The target was an acetyltransferase of the GNAT family from Micromonosporaceae, possibly one domain of a larger protein.

Target sequence: MTTTPVRLTIRRAQAADIEQLSTLLTDAFLISPVGDWLIPDVGVRRKVYLPYFEIFVRHGLDHGIVDVTDDLTGVAIWQPRTDSAPPDDYDERLAGATGWWVEQFRALDHTLDQHHPRGVFHHYLAFLGVLPGEQSRGVGSALLRHHHAVLDAEGVPAYLEASLARSRDLYLRHAYQQRGVFHLPDDGPPLWPMWRNPSVHQVSAQKNDSRS

Starting nanobody: QVQLVETGGGLVQTGGSLRLSCKASGRSLSDFTMGWFRQAPGKERDFVAKIGRLGLTTTYADSVKGRFTISRDNASNMVYLLMNNLKPEDTAVYYCAALKFLSTSLSKPENVDYWGQGTQVTVSS

Structure prediction before any mutation:
């Protein structure tokens, strides 16, 4: 016996959503090997994650794409990228959000930057968060399909780092190809860089544009 | 596809204030990161300030922090630059700039998708 997935309505996030989306991302990412590596105490982690994720929600609303389900059970933050450059004032904002823990977050950022593709325009999926308890309802797939339709129409590839084997499996089902594996420093957990080429619609492989 | 028209430039004394306006037509400003650049006589066009599509993030050149405020009103398709405590070195042609949301950065002139025609600001001593 299978159930028909509930139809999920996806909309562009608005400024009024910031607090709820910051909480959603915090809860969605709270329990993970990357989280354990960043901040071992889960209570402290949650307090730091709230302002940390708010940085990316605000930046995504202003400079990227933030898609949410209408019931606020899932969120995707996409960043257009040609080269890896942090948002203006990011280091100051990061220090303010993470306080004592800033060096661990800088180590995360540095490692991600070392492995981020360069010289090719793409959309980076910075975060795909689904509330715990909602993860079997196809929310992540709906968010991916929604934006992938836009990327395919525009001939734009996508990039992400999967942080869990279950997430990697999701991305494989959505035409992402694994590009290796790397680890966070100090015996940190693995991350799987993954790339998605846009679906060919009528034109042979399109060359990605770079604006450097 | 987008036209940007600046107004509000003029002559002002040192220590004075001006507010520049930029009206967009052709498309909604909510599709763009918006900014101001300026070109002083004999110099290259330099970044002044930028503001994200919903006005949630702003960035300023160090030389204007604390004196200039960028803002936007997407309902009226307007971007503003309030310039306080003006100095002779602020004398320049000021350009409104738009970067399509799918482009990378507004901070460099070569990354701007649309320019206004510019408005002269002259600060006398």
């Amino acid at each position: 016996m299978t159930t028909t997935p509930v139809r999920l309505t996806i909309r562009r996030a608005q400024a009024a959503d910031i607090e709820q989306l910051s909480t959603l991302l915090t809860d969605a990412f709270l329990i993970s090997p990357v989280g354990d590596w960043l901040i071992p105490d889960v209570g402290v982690r949650r307090k730091v994650y709230l302002p940390y994720f708010e940085i990316f929600v605000r930046h995504g609303l202003d400079h990227g794409i933030v898609d949410v389900t209408d019931d606020l059970t899932g969120v995707a933050i996409w960043q257009p990228r040609t080269d890896s450059a942090p948002p203006d004032d990011y280091d100051e904002r990061l220090a303010g959000a993470t306080g004592w823990w800033v060096e661990q977050f800088r180590a995360l950022d540095h490692t991600l930057d070392q492995h981020h593709p360069r010289g090719v325009f793409h959309h980076y999926l910075a975060f795909l968060g689904v509330l715990p308890g909602e993860q079997s309802r196809g929310v992540g797939s709906a968010l991916l399909r929604h934006h992938h339709a836009v990327l395919d129409a525009e001939g734009v590839p996508a990039y992400l780092e999967a942080s869990l084997a279950r997430s990697r499996d999701l991305y494989l089902r959505h035409a992402y190809q694994q590009r290796g594996v790397f680890h966070l420093p100090d015996d940190g957990p693995p991350l799987w860089p993954m790339w998605r080429n846009p679906s060919v619609h009528q034109v042979s492989a399109q060359k990605n544009d770079s604006r450097s | 596809q987008v036209q940007l028209v600046e107004t509000g430039g003029g002559l002002v004394q040192t220590g004075g204030s001006l507010r520049l306006s930029c009206k967009a037509s052709g498309r909604s400003l909510s599709d763009f990161t918006m900014g101001w650049f300026r070109q002083a006589p004999g110099k290259e066009r330099d970044f002044v300030a930028k503001i994200g599509r919903l006005g949630l993030t702003t960035t300023y050149a160090d030389s204007v922090k604390g004196r200039f405020t960028i803002s936007r009103d997407n309902a009226s398709n307007m971007v503003y630059l309030l310039m306080n405590n003006l100095k002779p070195e602020d004398t320049a042609v000021y350009y409104c700039a738009a970067l399509k949301f799918l482009s990378t950065s507004l901070s460099k002139p070569e990354n701007v998708d649309y320019w206004g025609q510019g408005t002269q600001v002259t600060v006398s001593s």

The site centred on a helix end running from target Arg58 to His63, with Ile18 alongside. It also took in the following Gly64 and Ile65 and the stretch from Pro80 to Arg93. Residues are numbered sequentially along each chain, without an antibody numbering scheme. All structures and binding effects here were computed, and however plausible, none was measured.

In the starting model, binder residues Arg53 to Thr57 of CDR2 gathered around target Asp62, and Thr33 and Thr57 hydrogen-bonded to target His63. The binder's Lys50, Thr59 and Ser107 met target Asp88, while its Phe101 lay against target Gly64 and Ile65.

The first step, M34A in CDR1, was predicted to impair binding severely. Binder Met34 had no stable contact with the target, yet the alanine variant could not be placed reliably. This position usually points into the nanobody core, so shortening it may have left a cavity beneath the binding loops.

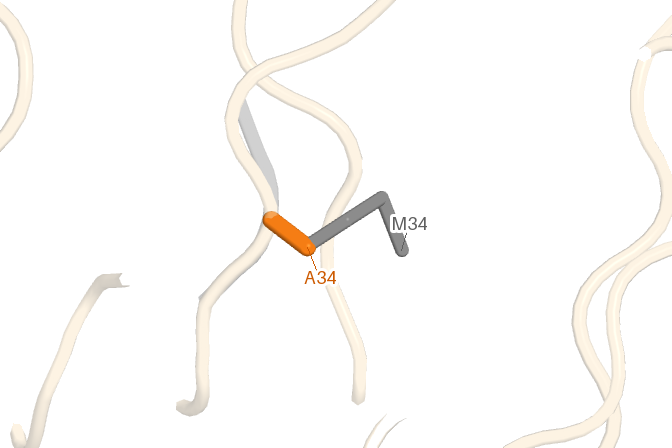
M34A on the earlier design's pose, with the old side chain gray and the new one orange; target residues, blue in these close-ups, are too distant to appear. Each close-up shows one of several predicted models, with close polar atoms joined by dashes; a bond that most other predictions lack is treated as absent in the text.

Step 2 paired L29F in CDR1 with L54H in CDR2 and was predicted to improve binding. Neither side chain at binder position 29 held a contact with the target. His54, like the leucine, rested on target Leu61 and made a backbone hydrogen bond to Asp62. The bonds from binder Thr33 to target His63 and from binder Gly55 to target Asp62 disappeared, so the contacts did not explain the gain. Both mutations were carried forward.

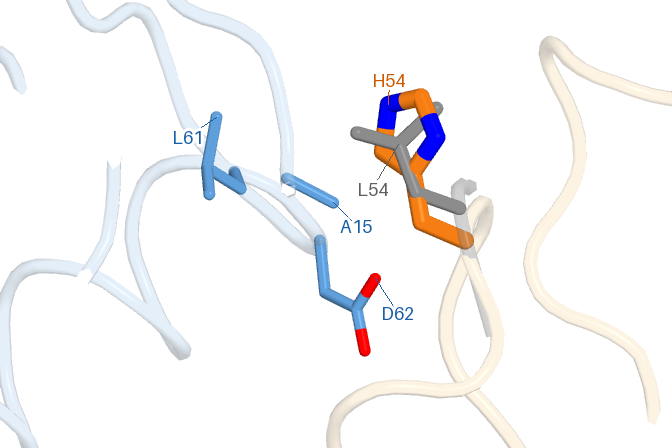
L54H beside target Ala15, Leu61 and Asp62.

With T33Q in CDR1, step 3 was predicted to leave binding essentially unchanged. Binder Thr33 now only grazed target His63, whereas the longer glutamine packed against it. That extra contact brought no evident benefit, and threonine stayed.

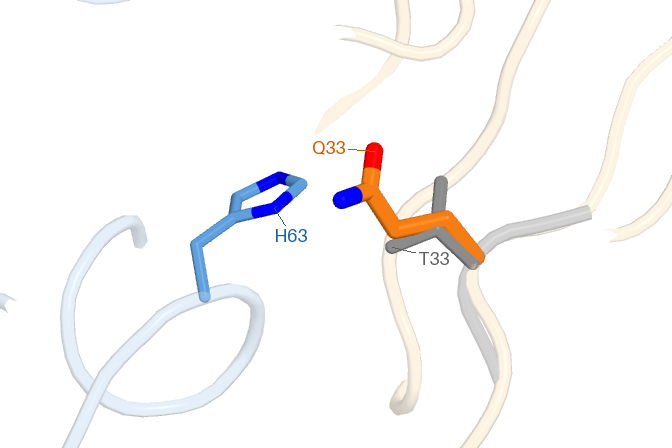
T33Q next to target His63.

Step 4 combined the reversion H54L with S107F in CDR3, and binding was predicted to improve. Leu54 kept the contacts with target Leu61 and Asp62. Binder Ser107 had already lost its bond to target Asp88, and phenylalanine found no lasting partner either. Elsewhere in the binder, Gly55 regained its bond to target Asp62 and Leu102 settled on target Gly64, while Arg53 lost bonds to the backbone of both target residues. Leucine may suit the nonpolar Leu61 better than histidine does, but neither mutation could be credited alone. The best design so far now differed from the start by L29F and S107F.

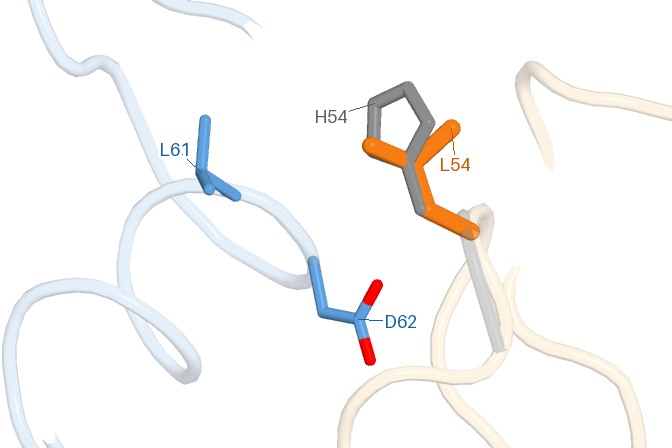
H54L with target Leu61 and Asp62.

In step 5, L56R in CDR2 was predicted to impair binding drastically. Binder Leu56 had nestled among target Ile18, Arg58, Leu61 and Asp62, its backbone hydrogen-bonding to Arg58 and Asp62. With arginine, no dependable binding mode emerged. A long, charged side chain probably fitted poorly into this largely nonpolar niche, particularly beside the target's own arginine.

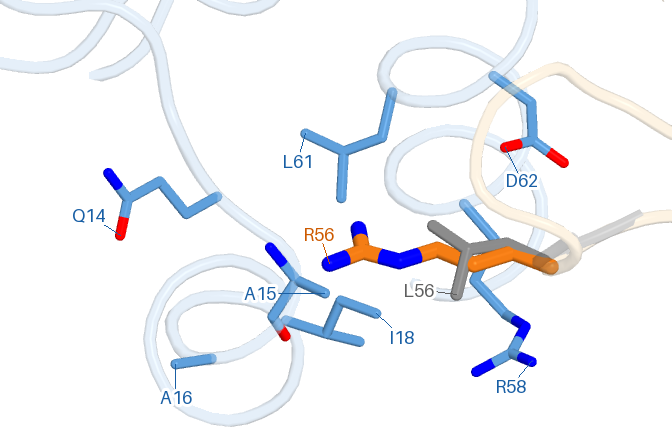
L56R on the earlier pose, among target Ala15, Ile18, Arg58, Leu61 and Asp62.

T59W in CDR2 and F101D in CDR3, tried in step 6, were predicted to impair binding greatly. Binder Thr59 had lain against target Asp88 and Asp89, and binder Phe101 against target His63. The variant's position on the target was uncertain. Tryptophan may have crowded the acidic loop, or aspartate may have replaced useful ring packing with an unwelcome charge near an already acidic site.

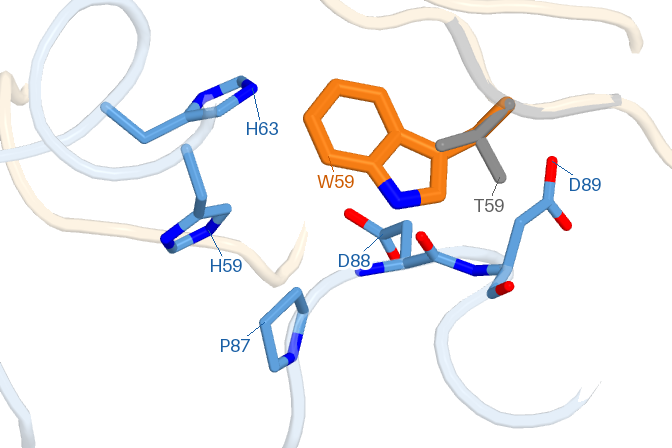
T59W on the earlier pose, near target His63, Asp88 and Asp89.

Step 7 brought T33R together with G52A in CDR2 and was predicted to impair binding sharply. Binder Thr33 had brushed target His63, and binder Gly52 had just reached Asp62 and His63. No credible complex was obtained. Glutamine had been tolerated at position 33, so arginine's charge and extra length, or a lack of room for a methyl group at 52, were possible causes.

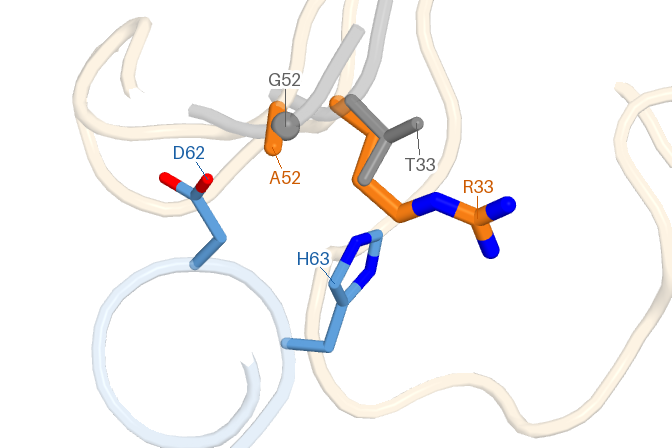
G52A and T33R beside target Asp62 and His63.

For G52H with F101N, in step 8, the prediction was badly impaired binding. The variant had no well-defined orientation on the target. Histidine put a ring where binder Gly52 had passed close to target Asp62 and His63, and asparagine removed the ring that had covered His63. Crowding, lost packing or both could have been responsible.

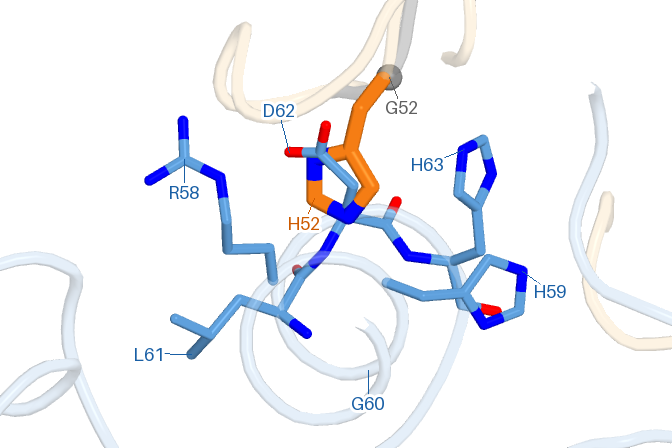
G52H on the earlier pose, facing the target segment from Arg58 to His63.

Step 9 introduced R53P and T58S, both in CDR2, and was predicted to impair binding heavily. Binder Arg53 had hydrogen-bonded to the backbone of target Leu61 and leaned on Asp62, while binder Thr58 only skimmed target Asp89 and Arg93. The new complex could not be modelled with confidence. Proline lacks hydrogen-bond donors and constrains the backbone, which made it the likelier cause, although serine was not tested alone.

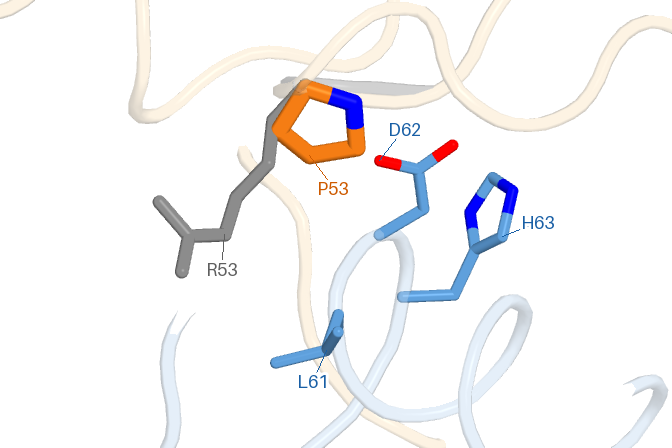
R53P on the earlier pose, with target Leu61, Asp62 and His63.

The mutations of step 10, G52V and L56Y, were also predicted to impair binding severely. No reliable placement was found. Valine added a branched side chain close to target Asp62 and His63, and tyrosine may have been too large for the niche by target Ile18 and Leu61. Every replacement of binder Gly52 had fared poorly, which suggested tight space, but each came with another mutation.

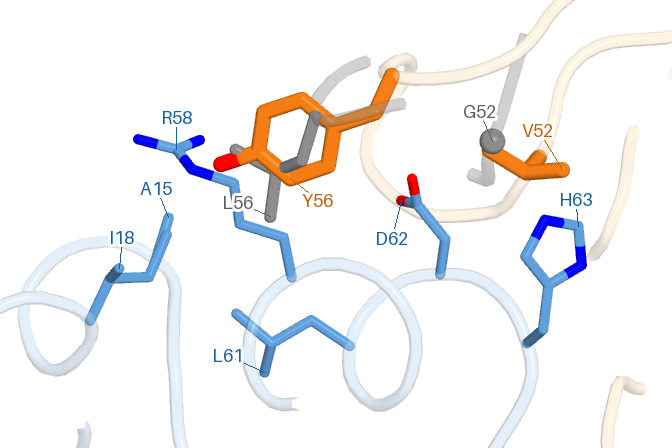
L56Y and G52V near target Ile18, Arg58, Leu61, Asp62 and His63.

In step 11, R53T with T57S in CDR2 was predicted to impair binding greatly. Binder Thr57 had packed against target Arg58, His59 and Asp62 and hydrogen-bonded to Asp62 and His63. The variant left the binding mode unresolved. Serine kept the hydroxyl but lacked a methyl group that may have held it in position, and threonine at 53 was probably too short to reproduce arginine's contacts with target Leu61 and Asp62.

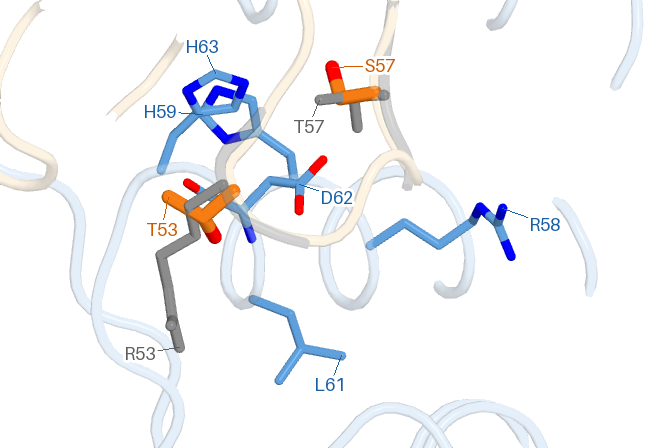
T57S and R53T on the earlier pose, with target Arg58, His59, Leu61, Asp62 and His63.

Step 12 tried M34A again, now with L54I, and binding was predicted to be much impaired. Binder Ile54 preserved leucine's contacts with target Leu61 and Asp62, binder Arg53 gained a backbone bond to Asp62, and position 34 stayed clear of the target. These contacts did not account for the loss. M34A had been damaging alone, so it was the stronger suspect.

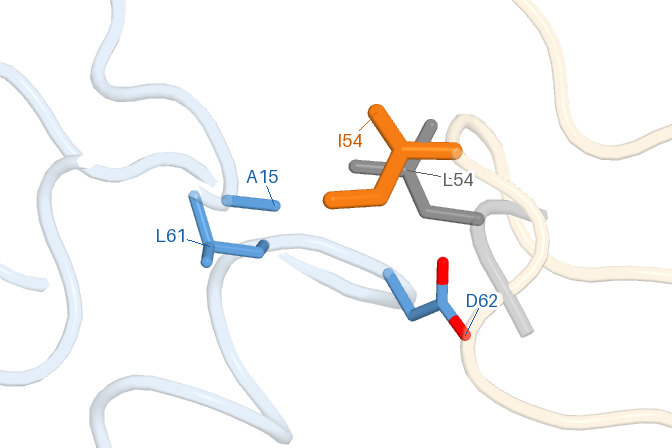
L54I beside target Ala15, Leu61 and Asp62.

G55S in CDR2 and L102I in CDR3 made up step 13, which was predicted to impair binding. Binder Ser55 lacked glycine's backbone bond to target Asp62. Binder Leu102 had packed on target Gly64 and Ile65, but isoleucine only grazed Ile65, Pro80, Phe121 and His123. Closer contact between binder Thr33 and target His63 did not compensate. The CDR2 turn may have needed glycine's flexibility, or isoleucine's earlier branch may have spoiled the fit.

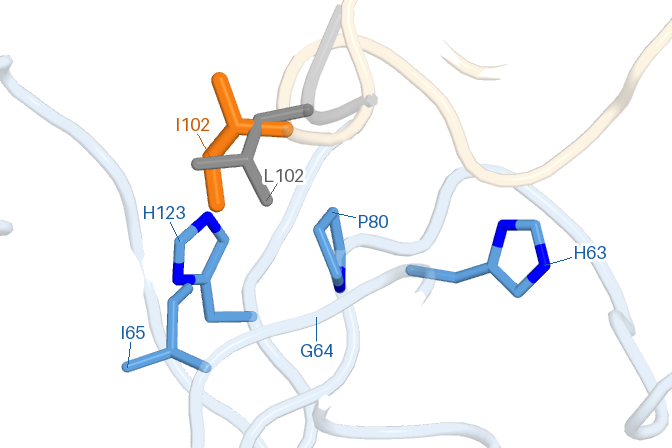
L102I among target His63, Gly64, Ile65, Pro80 and His123.

Step 14 joined L54A to L56R and was predicted to impair binding drastically. Both binder leucines had packed against target Leu61, and without them no convincing complex formed in the model. L56R alone had done similar damage, so the step said little about alanine.

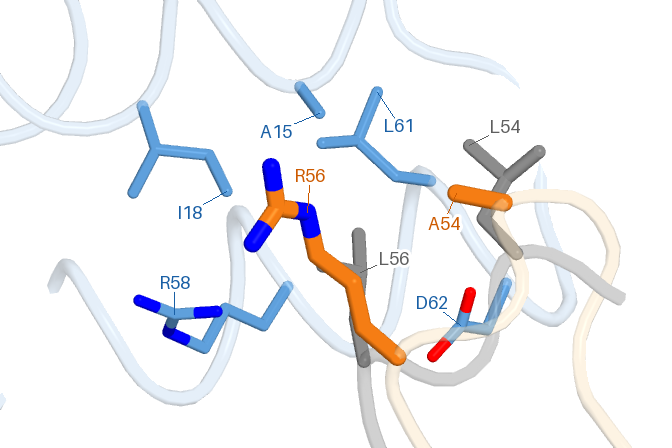
L56R and L54A with target Ala15, Ile18, Arg58, Leu61 and Asp62.

The single mutation T58L, in step 15, was predicted to improve binding. Binder Thr58 had made only glancing contact with target Asp89 and Arg93, whereas Leu58 hydrogen-bonded to Arg93 through its backbone. Leucine's side chain cannot form such a bond, so it presumably helped by shifting the main chain or the way the binder sat. The gain came despite binder Gly55 losing its bond to target Asp62 and binder Leu102 leaving target Ile65. This variant became the best design so far.

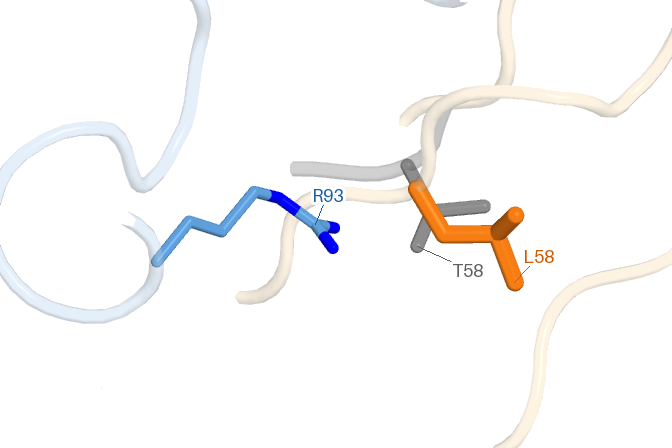
T58L next to target Arg93.

Step 16, L54A with F107Y, was predicted to impair binding markedly, by a wide margin. Binder Ala54 kept the backbone bond to target Asp62 but no longer packed on Leu61, and Tyr107, like phenylalanine, had no persistent contact. Binder Arg53, Gly55 and Thr59 gained hydrogen bonds to target Gly64, Asp62 and Asp88, respectively. However, packing was lost between binder Lys50 and Asp88, binder Leu102 and Gly64, and binder Thr104 and target Pro80. Lost packing seemed to outweigh the new bonds, though an indirect effect of tyrosine remained possible.

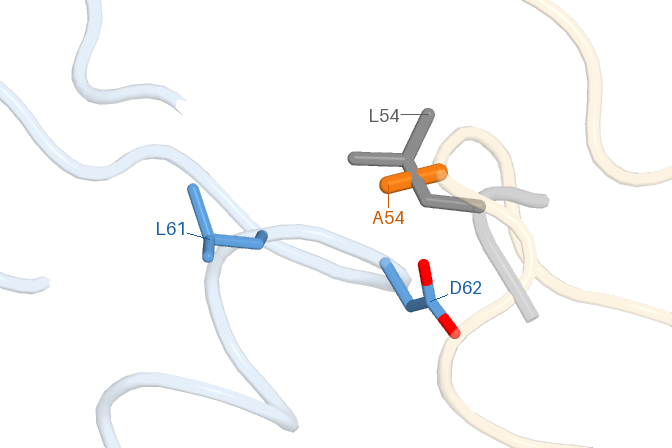
L54A beside target Leu61 and Asp62.

T33I and G55N, in step 17, were predicted to impair binding. Binder Ile33 packed on target His63 more fully than threonine had, and Asn55, like glycine, hardly reached target Asp62. Binder Leu102 recovered its contact with target Ile65, but binder Thr104 lost its packing on target Pro80 and Arg81 and its hydrogen bond to Thr82. That loosening of CDR3 may explain the decline, though it could not be traced to either mutation.

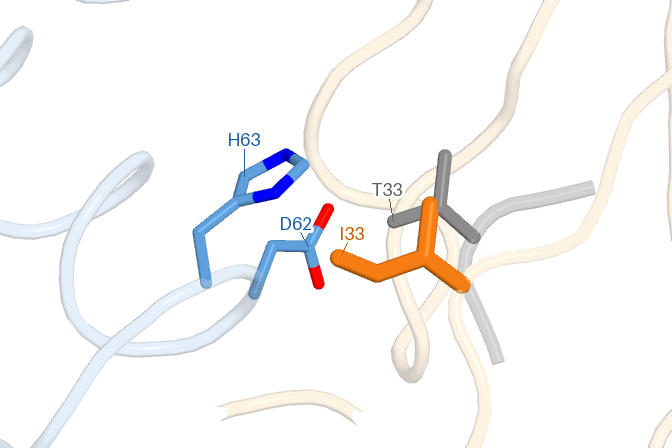
T33I near target Asp62 and His63.

Step 18 combined K50G and L58K in CDR2 and was predicted to impair binding severely. Binder Lys50 had packed against target Asp88 and formed a salt bridge with it, and binder Leu58 had bonded to target Arg93. The variant could not be positioned with any certainty. Glycine removed the charge pairing, while the new lysine brought a positive charge near Arg93, and either could have been costly.

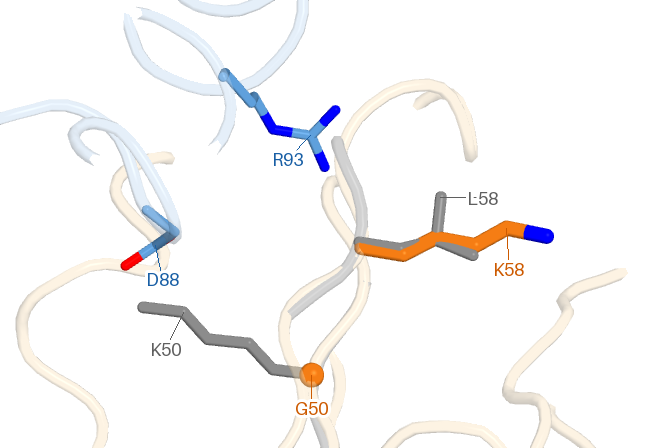
K50G and L58K on the earlier pose, with target Asp88 and Arg93.

The best design overall came from step 15 and carried L29F, T58L and S107F. It was predicted to bind far better than the starting nanobody, with moderate confidence in the modelled interface.

Final sequence: QVQLVETGGGLVQTGGSLRLSCKASGRSFSDFTMGWFRQAPGKERDFVAKIGRLGLTLTYADSVKGRFTISRDNASNMVYLLMNNLKPEDTAVYYCAALKFLSTSLFKPENVDYWGQGTQVTVSS

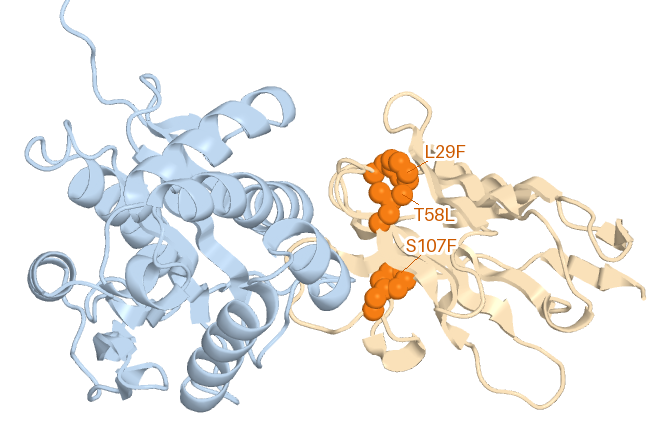
The final complex, with the target pale blue, the binder pale orange and the side chains that differ from the start as orange spheres.

Against this target, the predictions favored a CDR2 that wrapped the helix end at Asp62. Binder Leu54 and Leu56 supplied medium-sized nonpolar side chains for target Leu61 and, in Leu56's case, Ile18. Binder Arg53 bonded to the backbone of Leu61, and Thr57 offered a small polar group to target Asp62 and His63. Toward the acidic loop, the favored design paired binder Lys50 with target Asp88 and framework Lys65 with target Asp89 and Glu92, with Thr59 resting on Asp88 and Leu58 bonding to target Arg93 through its backbone. From CDR3, Phe101 covered target His63, Leu102 lay on Gly64 and Pro80, and Thr104 packed on Pro80, Arg81 and Phe121 while bonding to Thr82. Phe29 and Phe107 accompanied predicted gains without a demonstrated role.

The clearest mutations to avoid were arginine at binder position 56 and alanine at 34, each harmful alone in the predictions. Evidence from paired mutations also favored keeping glycine at 52 and 55, a side chain larger than alanine at 54, lysine at 50 and an aromatic ring at 101. Extra packing from position 33 onto target His63 never came with a predicted gain.